# Substitutions in a nanobody designed against a Deinococcus MutT/nudix protein

The target is a MutT/nudix family protein from Deinococcus.

Target sequence: MSTTEYVSGLWALIGHRPVNWAGACALVLNGAGEVLLQRRQDTGGWGTPGGIAELGEALEDTLRRELQEETGLRPLEVQLLTVVSGAETHVQLPNGDEFYQVTAVYVVSGWEGKPAPDGAEGTELRFFPLDALPAGLGPVDRHALDLLRVCWSVQ

Starting nanobody, numbered sequentially along its chain: QVQLQESGGGLVQAGGSLRLSCAASGFTTSLYIIGWYRQAPGKEREFVAWIILVNLTKYADSVKGRFTISRDNAKNTVYLQMNSLKPEDTAVYYCARIDIDGEKVTRYWGQGTQVTVSS

Backbone model:
Amino acid sequence: MSTTEYVSGLWALIGHRPVNWAGACALVLNGAGEVLLQRRQDTGGWGTPGGIAELGEALEDTLRRELQEETGLRPLEVQLLTVVSGAETHVQLPNGDEFYQVTAVYVVSGWEGKPAPDGAEGTELRFFPLDALPAGLGPVDRHALDLLRVCWSVQ
Amino acid sequence: QVQLQESGGGLVQAGGSLRLSCAASGFTTSLYIIGWYRQAPGKEREFVAWIILVNLTKYADSVKGRFTISRDNAKNTVYLQMNSLKPEDTAVYYCARIDIDGEKVTRYWGQGTQVTVSS
Repeated sequence: MSTTEYVSGLWALIGHRPVNWAGACALVLNGAGEVLLQRRQDTGGWGTPGGIAELGEALEDTLRRELQEETGLRPLEVQLLTVVSGAETHVQLPNGDEFYQVTAVYVVSGWEGKPAPDGAEGTELRFFPLDALPAGLGPVDRHALDLLRVCWSVQ
Repeated sequence: QVQLQESGGGLVQAGGSLRLSCAASGFTTSLYIIGWYRQAPGKEREFVAWIILVNLTKYADSVKGRFTISRDNAKNTVYLQMNSLKPEDTAVYYCARIDIDGEKVTRYWGQGTQVTVSS
């Protein structure tokens, strides 16, 4: 999660009251059925590239901006797969701030560039087979990747 | 009502090509997974290919590189281009709408079109 002035400014006004965050994440899928994940600096676990929408930003633009920022990739083929929301998306940060995620999940099937981590939010980028995903995925990523894996495995 | 109508089957010599069409009515194909399956006499119906979204596709290993699935949203039609056909490709070909609800997979079948590949 990158810090935005909008989100920080809102919590400065309302205290630790829970909010809904709109955001987007990318399922960057190659032709071998592998998905790009980033190693998170804060947890050491793996997750999809993505982030919070800036004020007034369309969610596809959030996806494109965050993917470029975090991985260096410029998406060419982007399509909405699903929206993950609801009680299971709850997060409480160590400082007491709380939020629920409303995350548009986009499949990215074509791109330009070579994956390069940003060094701040993620330390490593790697493709994982959908049938051999790493442990420690957050609830939104787990939901999105499980849906994609089920779709990919349909025969 | 929801309907899928296959066409384009026929008799073709080995090495030849056919294009199958799956015309949908009663729903918009771009909102669903659409697949092609085939069934040879005495065998179980087997997966051939599917398309989701605009161009996310998957193929059975036996047809990779020879078959191409595509979608024309303006015509609400999904195609299967079959090249380098072999006698083993002889089957009734079905298109299907594939609905996924959690772990439950439901398929809504068309009536099928016969493809016969002579040696």

All structures and binding effects are computed rather than measured, and may be mistaken.

## Isoleucine 33 to leucine and asparagine 55 to glutamate

In the starting nanobody, Ile33 in CDR1 rests against target Cys151, and Asn55 in CDR2 hydrogen-bonds to target Ser109. With both replaced, predicted affinity is about the same, so the starting design remains the current lead.

Leu33 touches target Val154 instead. Glu55 keeps the hydrogen bond but brings a negative charge close to target Glu77. The substitutions may each be neutral or may offset one another.

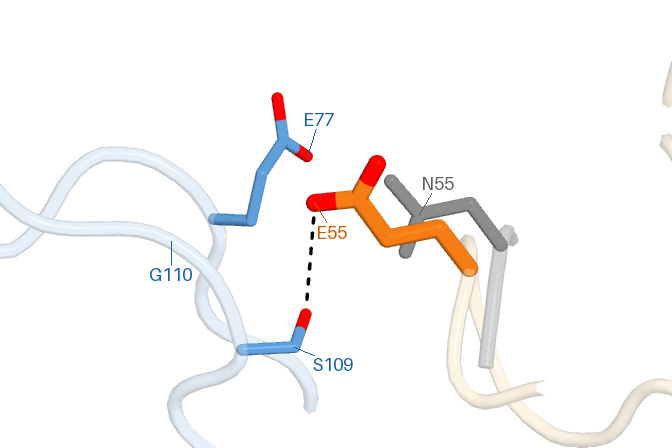
Asparagine 55 to glutamate, with the old side chain gray, the new one orange, and target Glu77, Ser109 and Gly110 blue. These views use one predicted model apiece and draw its polar contacts as dashes; the description keeps to bonds found in a majority of the models.

## Isoleucine 33 to methionine

This mutant changes only Ile33, the neighbor of target Cys151. It comes out ahead in the prediction and becomes the current lead.

Met33 reaches both Cys151 and Val154 of the target. Its long, unbranched side chain probably spans a nonpolar patch that isoleucine and leucine each cover only in part.

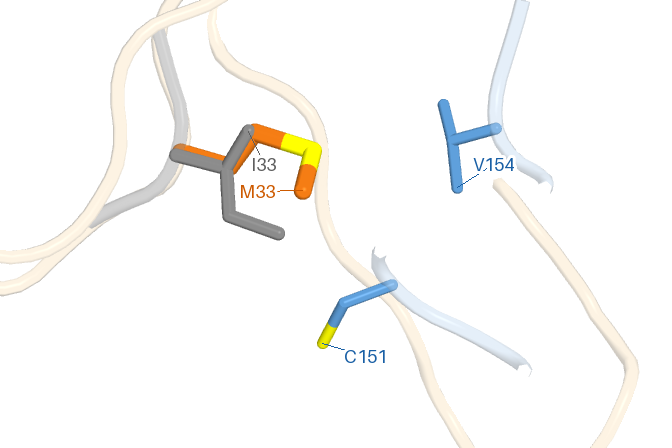
Isoleucine 33 to methionine, beside target Cys151 and Val154.

## Leucine 53 to proline and lysine 58 to serine

In CDR2, Leu53 lies against target Gln79 and Val107, while Lys58 leans on target Trp152 and hydrogen-bonds to its backbone. The modelled interaction gets weaker, and neither substitution is kept.

Pro53 only grazes target Gln79, as Ser58 does target Trp152. Binder Val54 gains nonpolar contacts but loses its backbone hydrogen bond to target Gln79. Shorter side chains or a loop constrained by proline could be responsible.

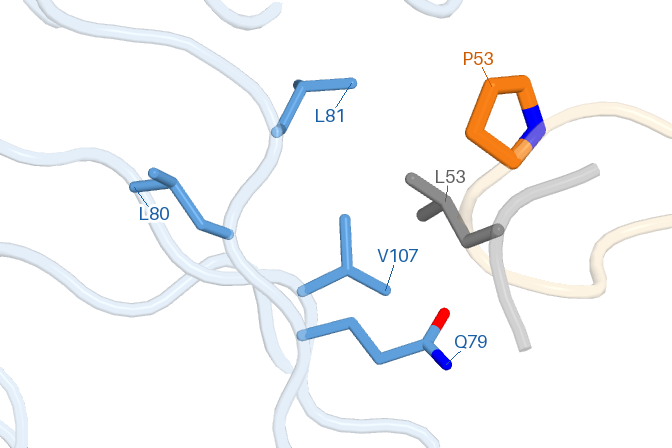
Leucine 53 to proline, with target Gln79, Leu80, Leu81 and Val107.

## Lysine 58 to methionine

Binder Lys58, with its hydrogen bond to target Trp152, gives way to an uncharged side chain of similar length. Predicted affinity falls sharply, and lysine stays.

The mutant cannot be placed reliably on the target. Methionine cannot donate a side-chain hydrogen bond, which suggests that the amino group of lysine matters here.

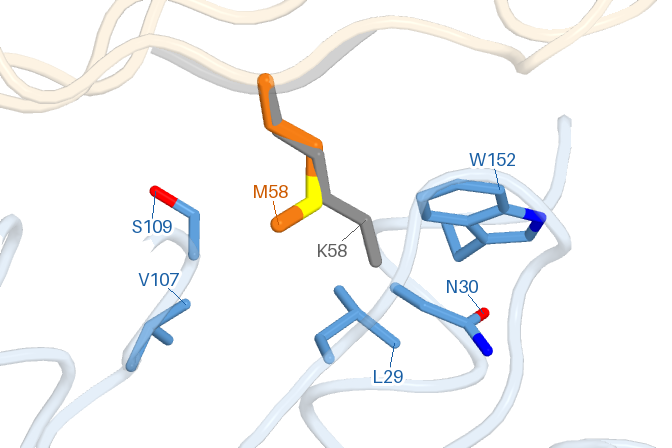
Lysine 58 to methionine, with the old binder overlaid on the new pose near target Leu29, Val107, Ser109 and Trp152.

## Methionine 33 to tyrosine and leucine 53 to serine

Binder Met33 spans target Cys151 and Val154, and binder Leu53 meets target Gln79 and Val107. The double mutant is expected to be a much weaker binder than the current lead and is dropped.

No dependable arrangement of the complex emerges. The tyrosine ring may be too bulky, or serine may give up useful nonpolar contact, but the effects cannot be separated.

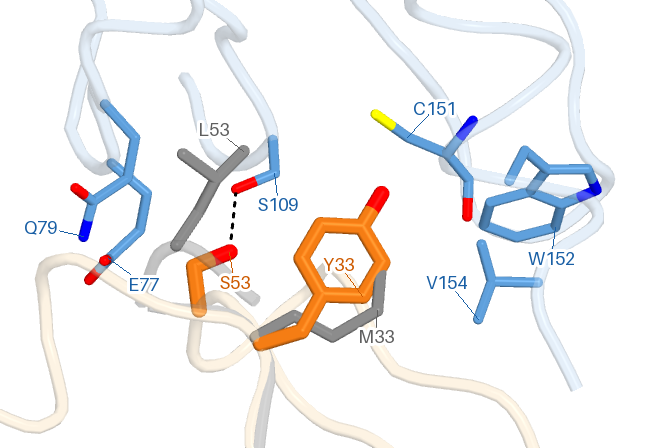
Methionine 33 to tyrosine and leucine 53 to serine, overlaid on the new pose near target Gln79, Cys151, Trp152 and Val154.

## Leucine 56 to valine

Leu56 in CDR2 touches target Leu29 in the current lead. Shortening it to valine leaves the modelled interaction essentially unchanged, and leucine is retained.

Val56 only brushes target Leu29, Val107 and Ser109. Since this looser fit costs little, leucine probably contributes little here to begin with.

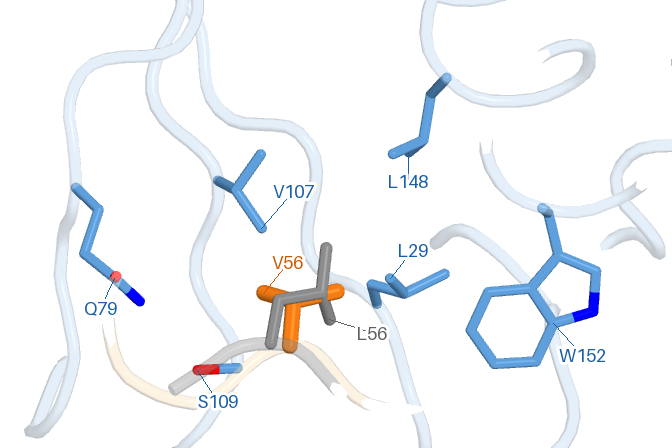
Leucine 56 to valine, among target Leu29, Val107, Ser109 and Trp152.

## Leucine 56 to phenylalanine

The same Leu56, next to target Leu29, is exchanged for an aromatic residue. Predicted affinity rises, and this mutant, carrying Met33 and Phe56, becomes the current lead.

Phe56 contacts target Leu29, Leu130, Leu148 and Trp152. Its broad ring appears to fill a hydrophobic area that leucine and valine cannot cover. Elsewhere, binder Val54 reaches target Glu77, while binder Ile98 leaves target Val154.

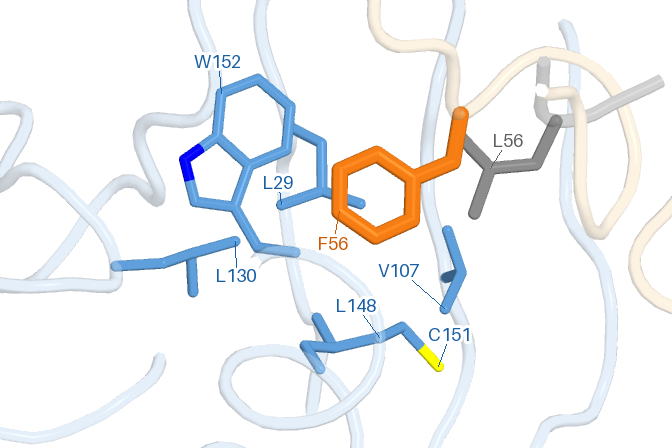
Leucine 56 to phenylalanine, with target Leu29, Leu130, Leu148 and Trp152.

## Phenylalanine 56 to leucine and valine 105 to proline

Binder Phe56 sits among target Leu29, Leu130, Leu148 and Trp152, and Val105 in CDR3 touches target Val154. The mutant comes out far behind in the prediction and is set aside.

The nanobody shifts, leaving Leu56 against target Leu81 and Val107 and taking binder Leu53 off target Gln79 and Val107. Loss of the ring is a plausible cause, although proline may contribute.

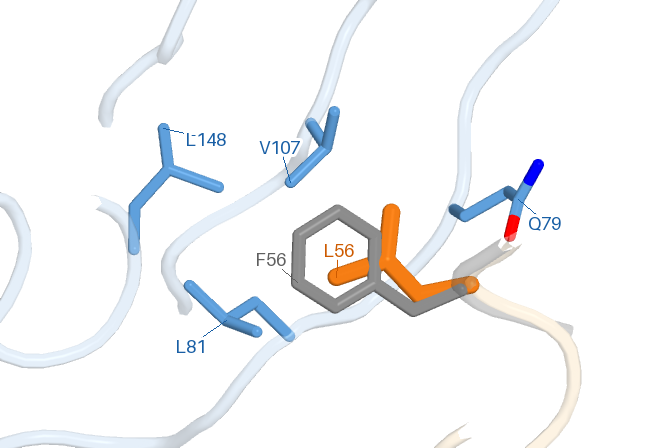
Phenylalanine 56 to leucine, overlaid on the new pose near target Gln79, Leu81, Val107 and Leu148.

## Valine 54 to alanine

Val54 in CDR2 contacts target Glu77 and Gln79, and its backbone hydrogen-bonds to the latter. The predicted effect of alanine is neutral, so the current lead stands.

Ala54 loses the side-chain contacts but preserves the backbone bond. The methyl groups of valine apparently add little against these polar neighbors.

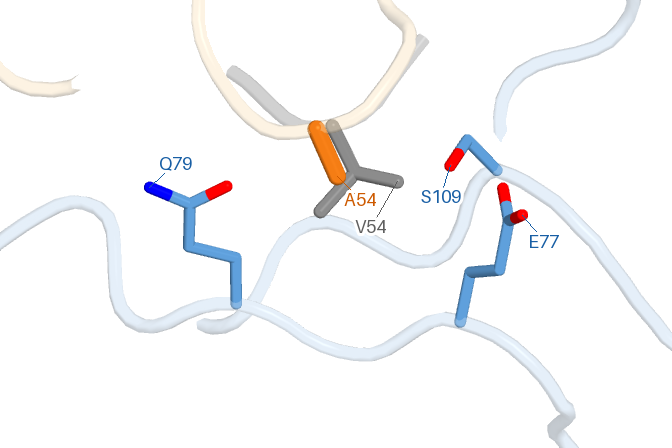
Valine 54 to alanine, beside target Glu77, Gln79 and Ser109.

## Methionine 33 to alanine and tryptophan 50 to methionine

Binder Met33 covers target Cys151 and Val154. Trp50 in CDR2 presses against target Cys151 and Trp152 and hydrogen-bonds to the backbone of target Val154. Replacing both makes the modelled interaction much weaker, and the pair is discarded.

Ala33 has no lasting contact, while Met50 touches target Val154 and Gln155 without the hydrogen bond. Together they probably loosen the hold on the target's C-terminal end, despite new contacts elsewhere.

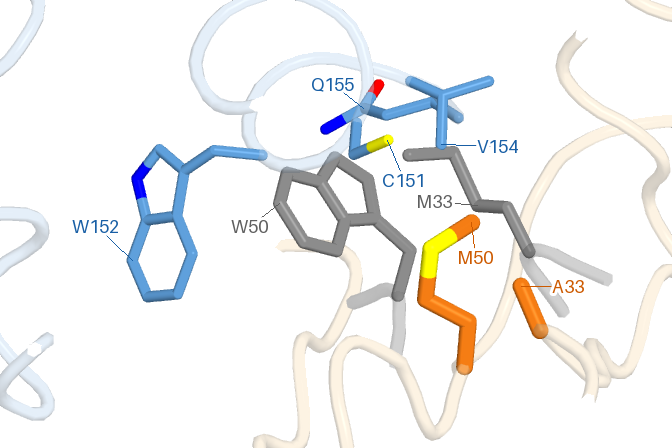
Methionine 33 to alanine and tryptophan 50 to methionine, with target Cys151, Trp152, Val154 and Gln155.

## Leucine 31 to aspartate and valine 105 to proline

Leu31 in CDR1 has no consistent contact with the target, and Val105 in CDR3 touches target Val154. The predicted effect is positive, and both substitutions join Met33 and Phe56 in the current lead.

Asp31 likewise has no consistent partner, and Pro105 only skims target Val154, so their own contacts do not explain the gain. Binder Trp50 now lies against target Val154, and binder Phe56 reaches target Gln79 and Leu81, while binder Leu53 and Val54 give up some contacts. An indirect effect on loop shape is possible, but neither substitution can be credited alone.

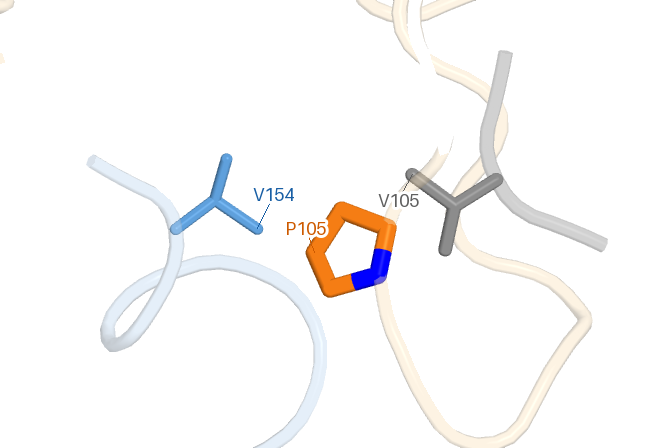
Valine 105 to proline, next to target Val154.

## Phenylalanine 56 to leucine

Binder Phe56 now contacts target Gln79, Leu81, Val107, Leu148 and Trp152. With leucine as the sole change, predicted affinity falls steeply, and phenylalanine is kept.

Leu56 holds on to target Val107 only. This isolates the ring's contribution and suggests that it bridges the target's strands and helix in a way leucine cannot.

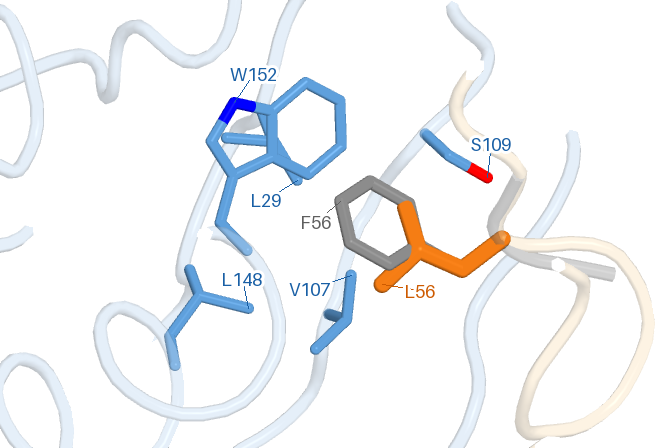
Phenylalanine 56 to leucine, overlaid on the new pose near target Leu29, Val107, Leu148 and Trp152.

## Phenylalanine 56 to leucine and arginine 107 to tyrosine

Here binder Phe56, between the target's strands and helix, is replaced along with Arg107 in CDR3, which hydrogen-bonds to the backbone of target Gln155. A much weaker binder is expected, and the current lead is unchanged.

Binder Tyr107 preserves that bond, but Leu56 makes only glancing contacts. Binder Thr57 loses its hydrogen bonds to target Gln79, and framework Lys64 loses its salt bridge to target Glu77. Tyrosine does not appear to compensate for the missing Phe56 ring.

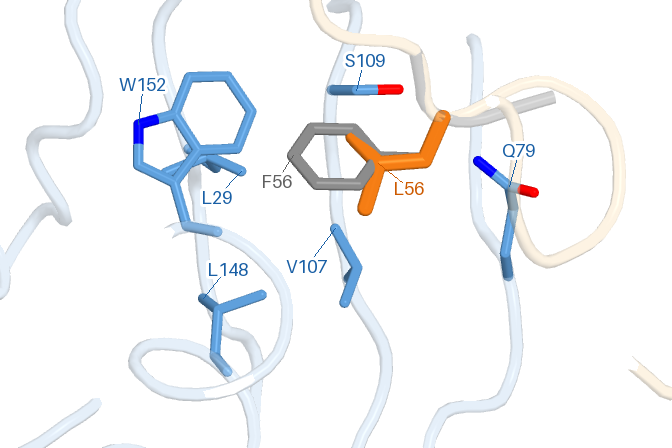
Phenylalanine 56 to leucine, overlaid on the new pose near target Leu29, Gln79, Val107, Leu148 and Trp152.

## Isoleucine 100 to threonine

Ile100 in CDR3, which rests on target Val150, becomes smaller and more polar. The predicted effect is strongly negative, so isoleucine remains.

Thr100 touches target Cys151 instead, and the nanobody moves. Binder Trp50 no longer lies against target Val154, and binder Phe56 leaves target Gln79 and Leu81. The nonpolar contact of isoleucine may help set the orientation of the whole binder.

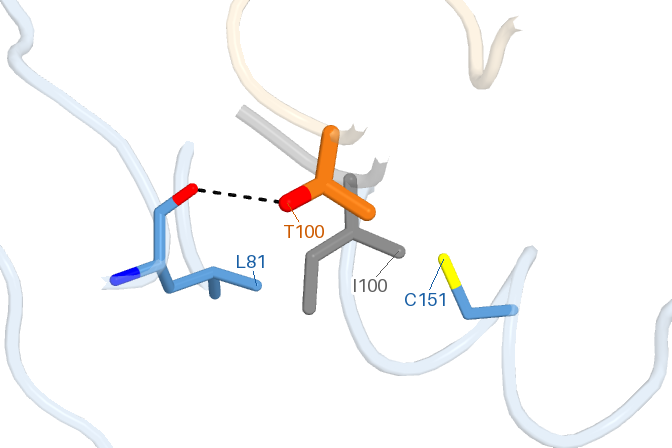
Isoleucine 100 to threonine, overlaid on the new pose near target Leu81 and Cys151.

## Phenylalanine 56 to tyrosine

This substitution adds a hydroxyl to the binder ring that contacts target Gln79, Leu81, Val107, Leu148 and Trp152. In the prediction, the mutant comes out far behind the current lead and is not carried forward.

Tyr56 keeps these partners except target Trp152. Binder Lys58 also stops leaning on that tryptophan, and the salt bridge from binder Lys64 disappears. The hydroxyl is probably hard to accommodate in this largely nonpolar site, so an aromatic ring alone does not seem sufficient.

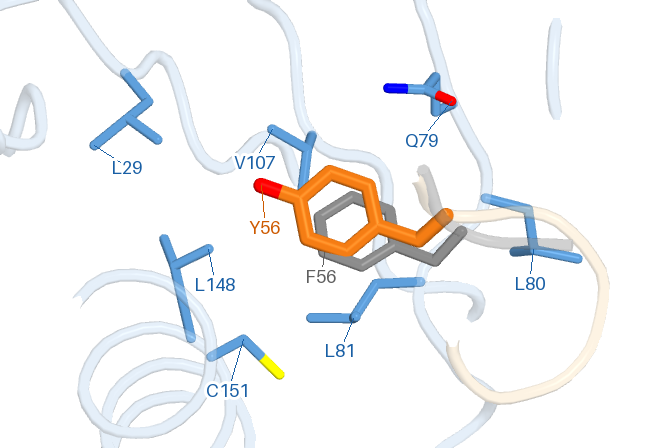
Phenylalanine 56 to tyrosine, among target Gln79, Leu81, Val107 and Leu148.

## Methionine 33 to asparagine

Binder Met33, against target Cys151 and Val154, is exchanged for a shorter amide. The modelled interaction gets far weaker, and methionine stays.

The position of the nanobody is too uncertain for contacts to be assigned. Asparagine likely lacks both the reach and the nonpolar character that suit this patch.

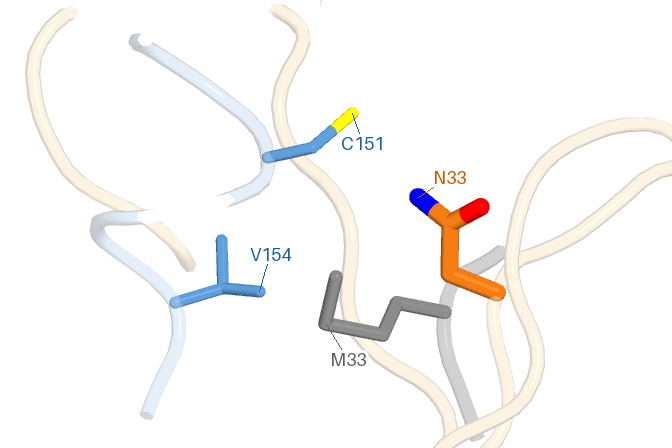
Methionine 33 to asparagine, with target Cys151 and Val154.

## Methionine 33 to isoleucine

This mutant returns Met33, the partner of target Cys151 and Val154, to the starting residue. Predicted affinity falls by a wide margin, and the reversion is not kept.

Ile33 scarcely reaches target Cys151, and binder Trp50, Phe56 and Lys58 all lose their close fit against target Trp152. The loss is more pronounced than the earlier gain from methionine, suggesting that the rearranged interface depends more heavily on it.

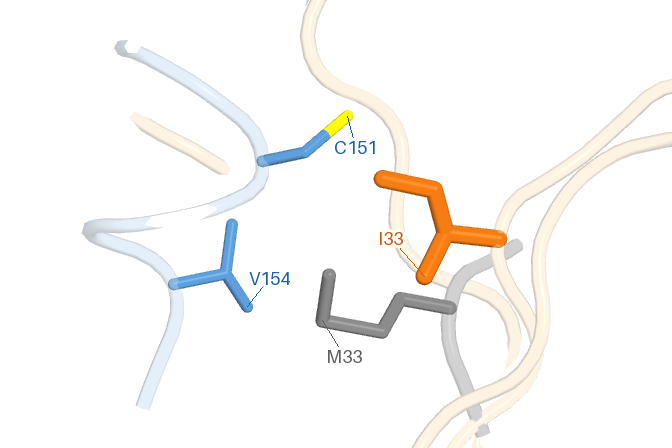
Methionine 33 to isoleucine, beside target Cys151 and Val154.

## The final design and what the predictions favor

The best design overall combines leucine 31 to aspartate, isoleucine 33 to methionine, leucine 56 to phenylalanine and valine 105 to proline. It is expected to be a much stronger binder than the starting nanobody, and its interface is modelled with confidence.

Final sequence: QVQLQESGGGLVQAGGSLRLSCAASGFTTSDYMIGWYRQAPGKEREFVAWIILVNFTKYADSVKGRFTISRDNAKNTVYLQMNSLKPEDTAVYYCARIDIDGEKPTRYWGQGTQVTVSS

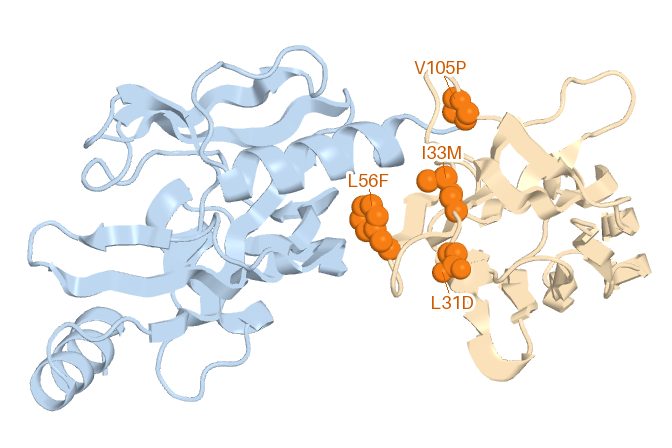
The final complex, with the target pale blue, the binder pale orange and the side chains that differ from the start as orange spheres.

The predictions favor well-fitted nonpolar side chains around the target's C-terminal helix and neighboring strands. On the binder, these are a long, flexible methionine at 33 for target Cys151 and Val154, a phenylalanine at 56 for the surface around target Leu81, Val107, Leu148 and Trp152, and an isoleucine at 100 for target Val150.

They also favor hydrogen-bond donors facing the target's backbone, most clearly binder Lys58 and probably Trp50, which is changed only as part of a pair. Binder Tyr37 and Arg107 bond to target Gln155, binder Thr57 to target Gln79, and binder Lys64 pairs with target Glu77, although their separate contributions are untested. Binder Asp31 and Pro105 are favored together, and position 54 tolerates alanine in an earlier lead.

The binder changes to avoid, according to the predictions, are shorter or polar residues at 33, a smaller aliphatic residue or an added hydroxyl at 56, threonine at 100, and loss of the lysine amino group at 58.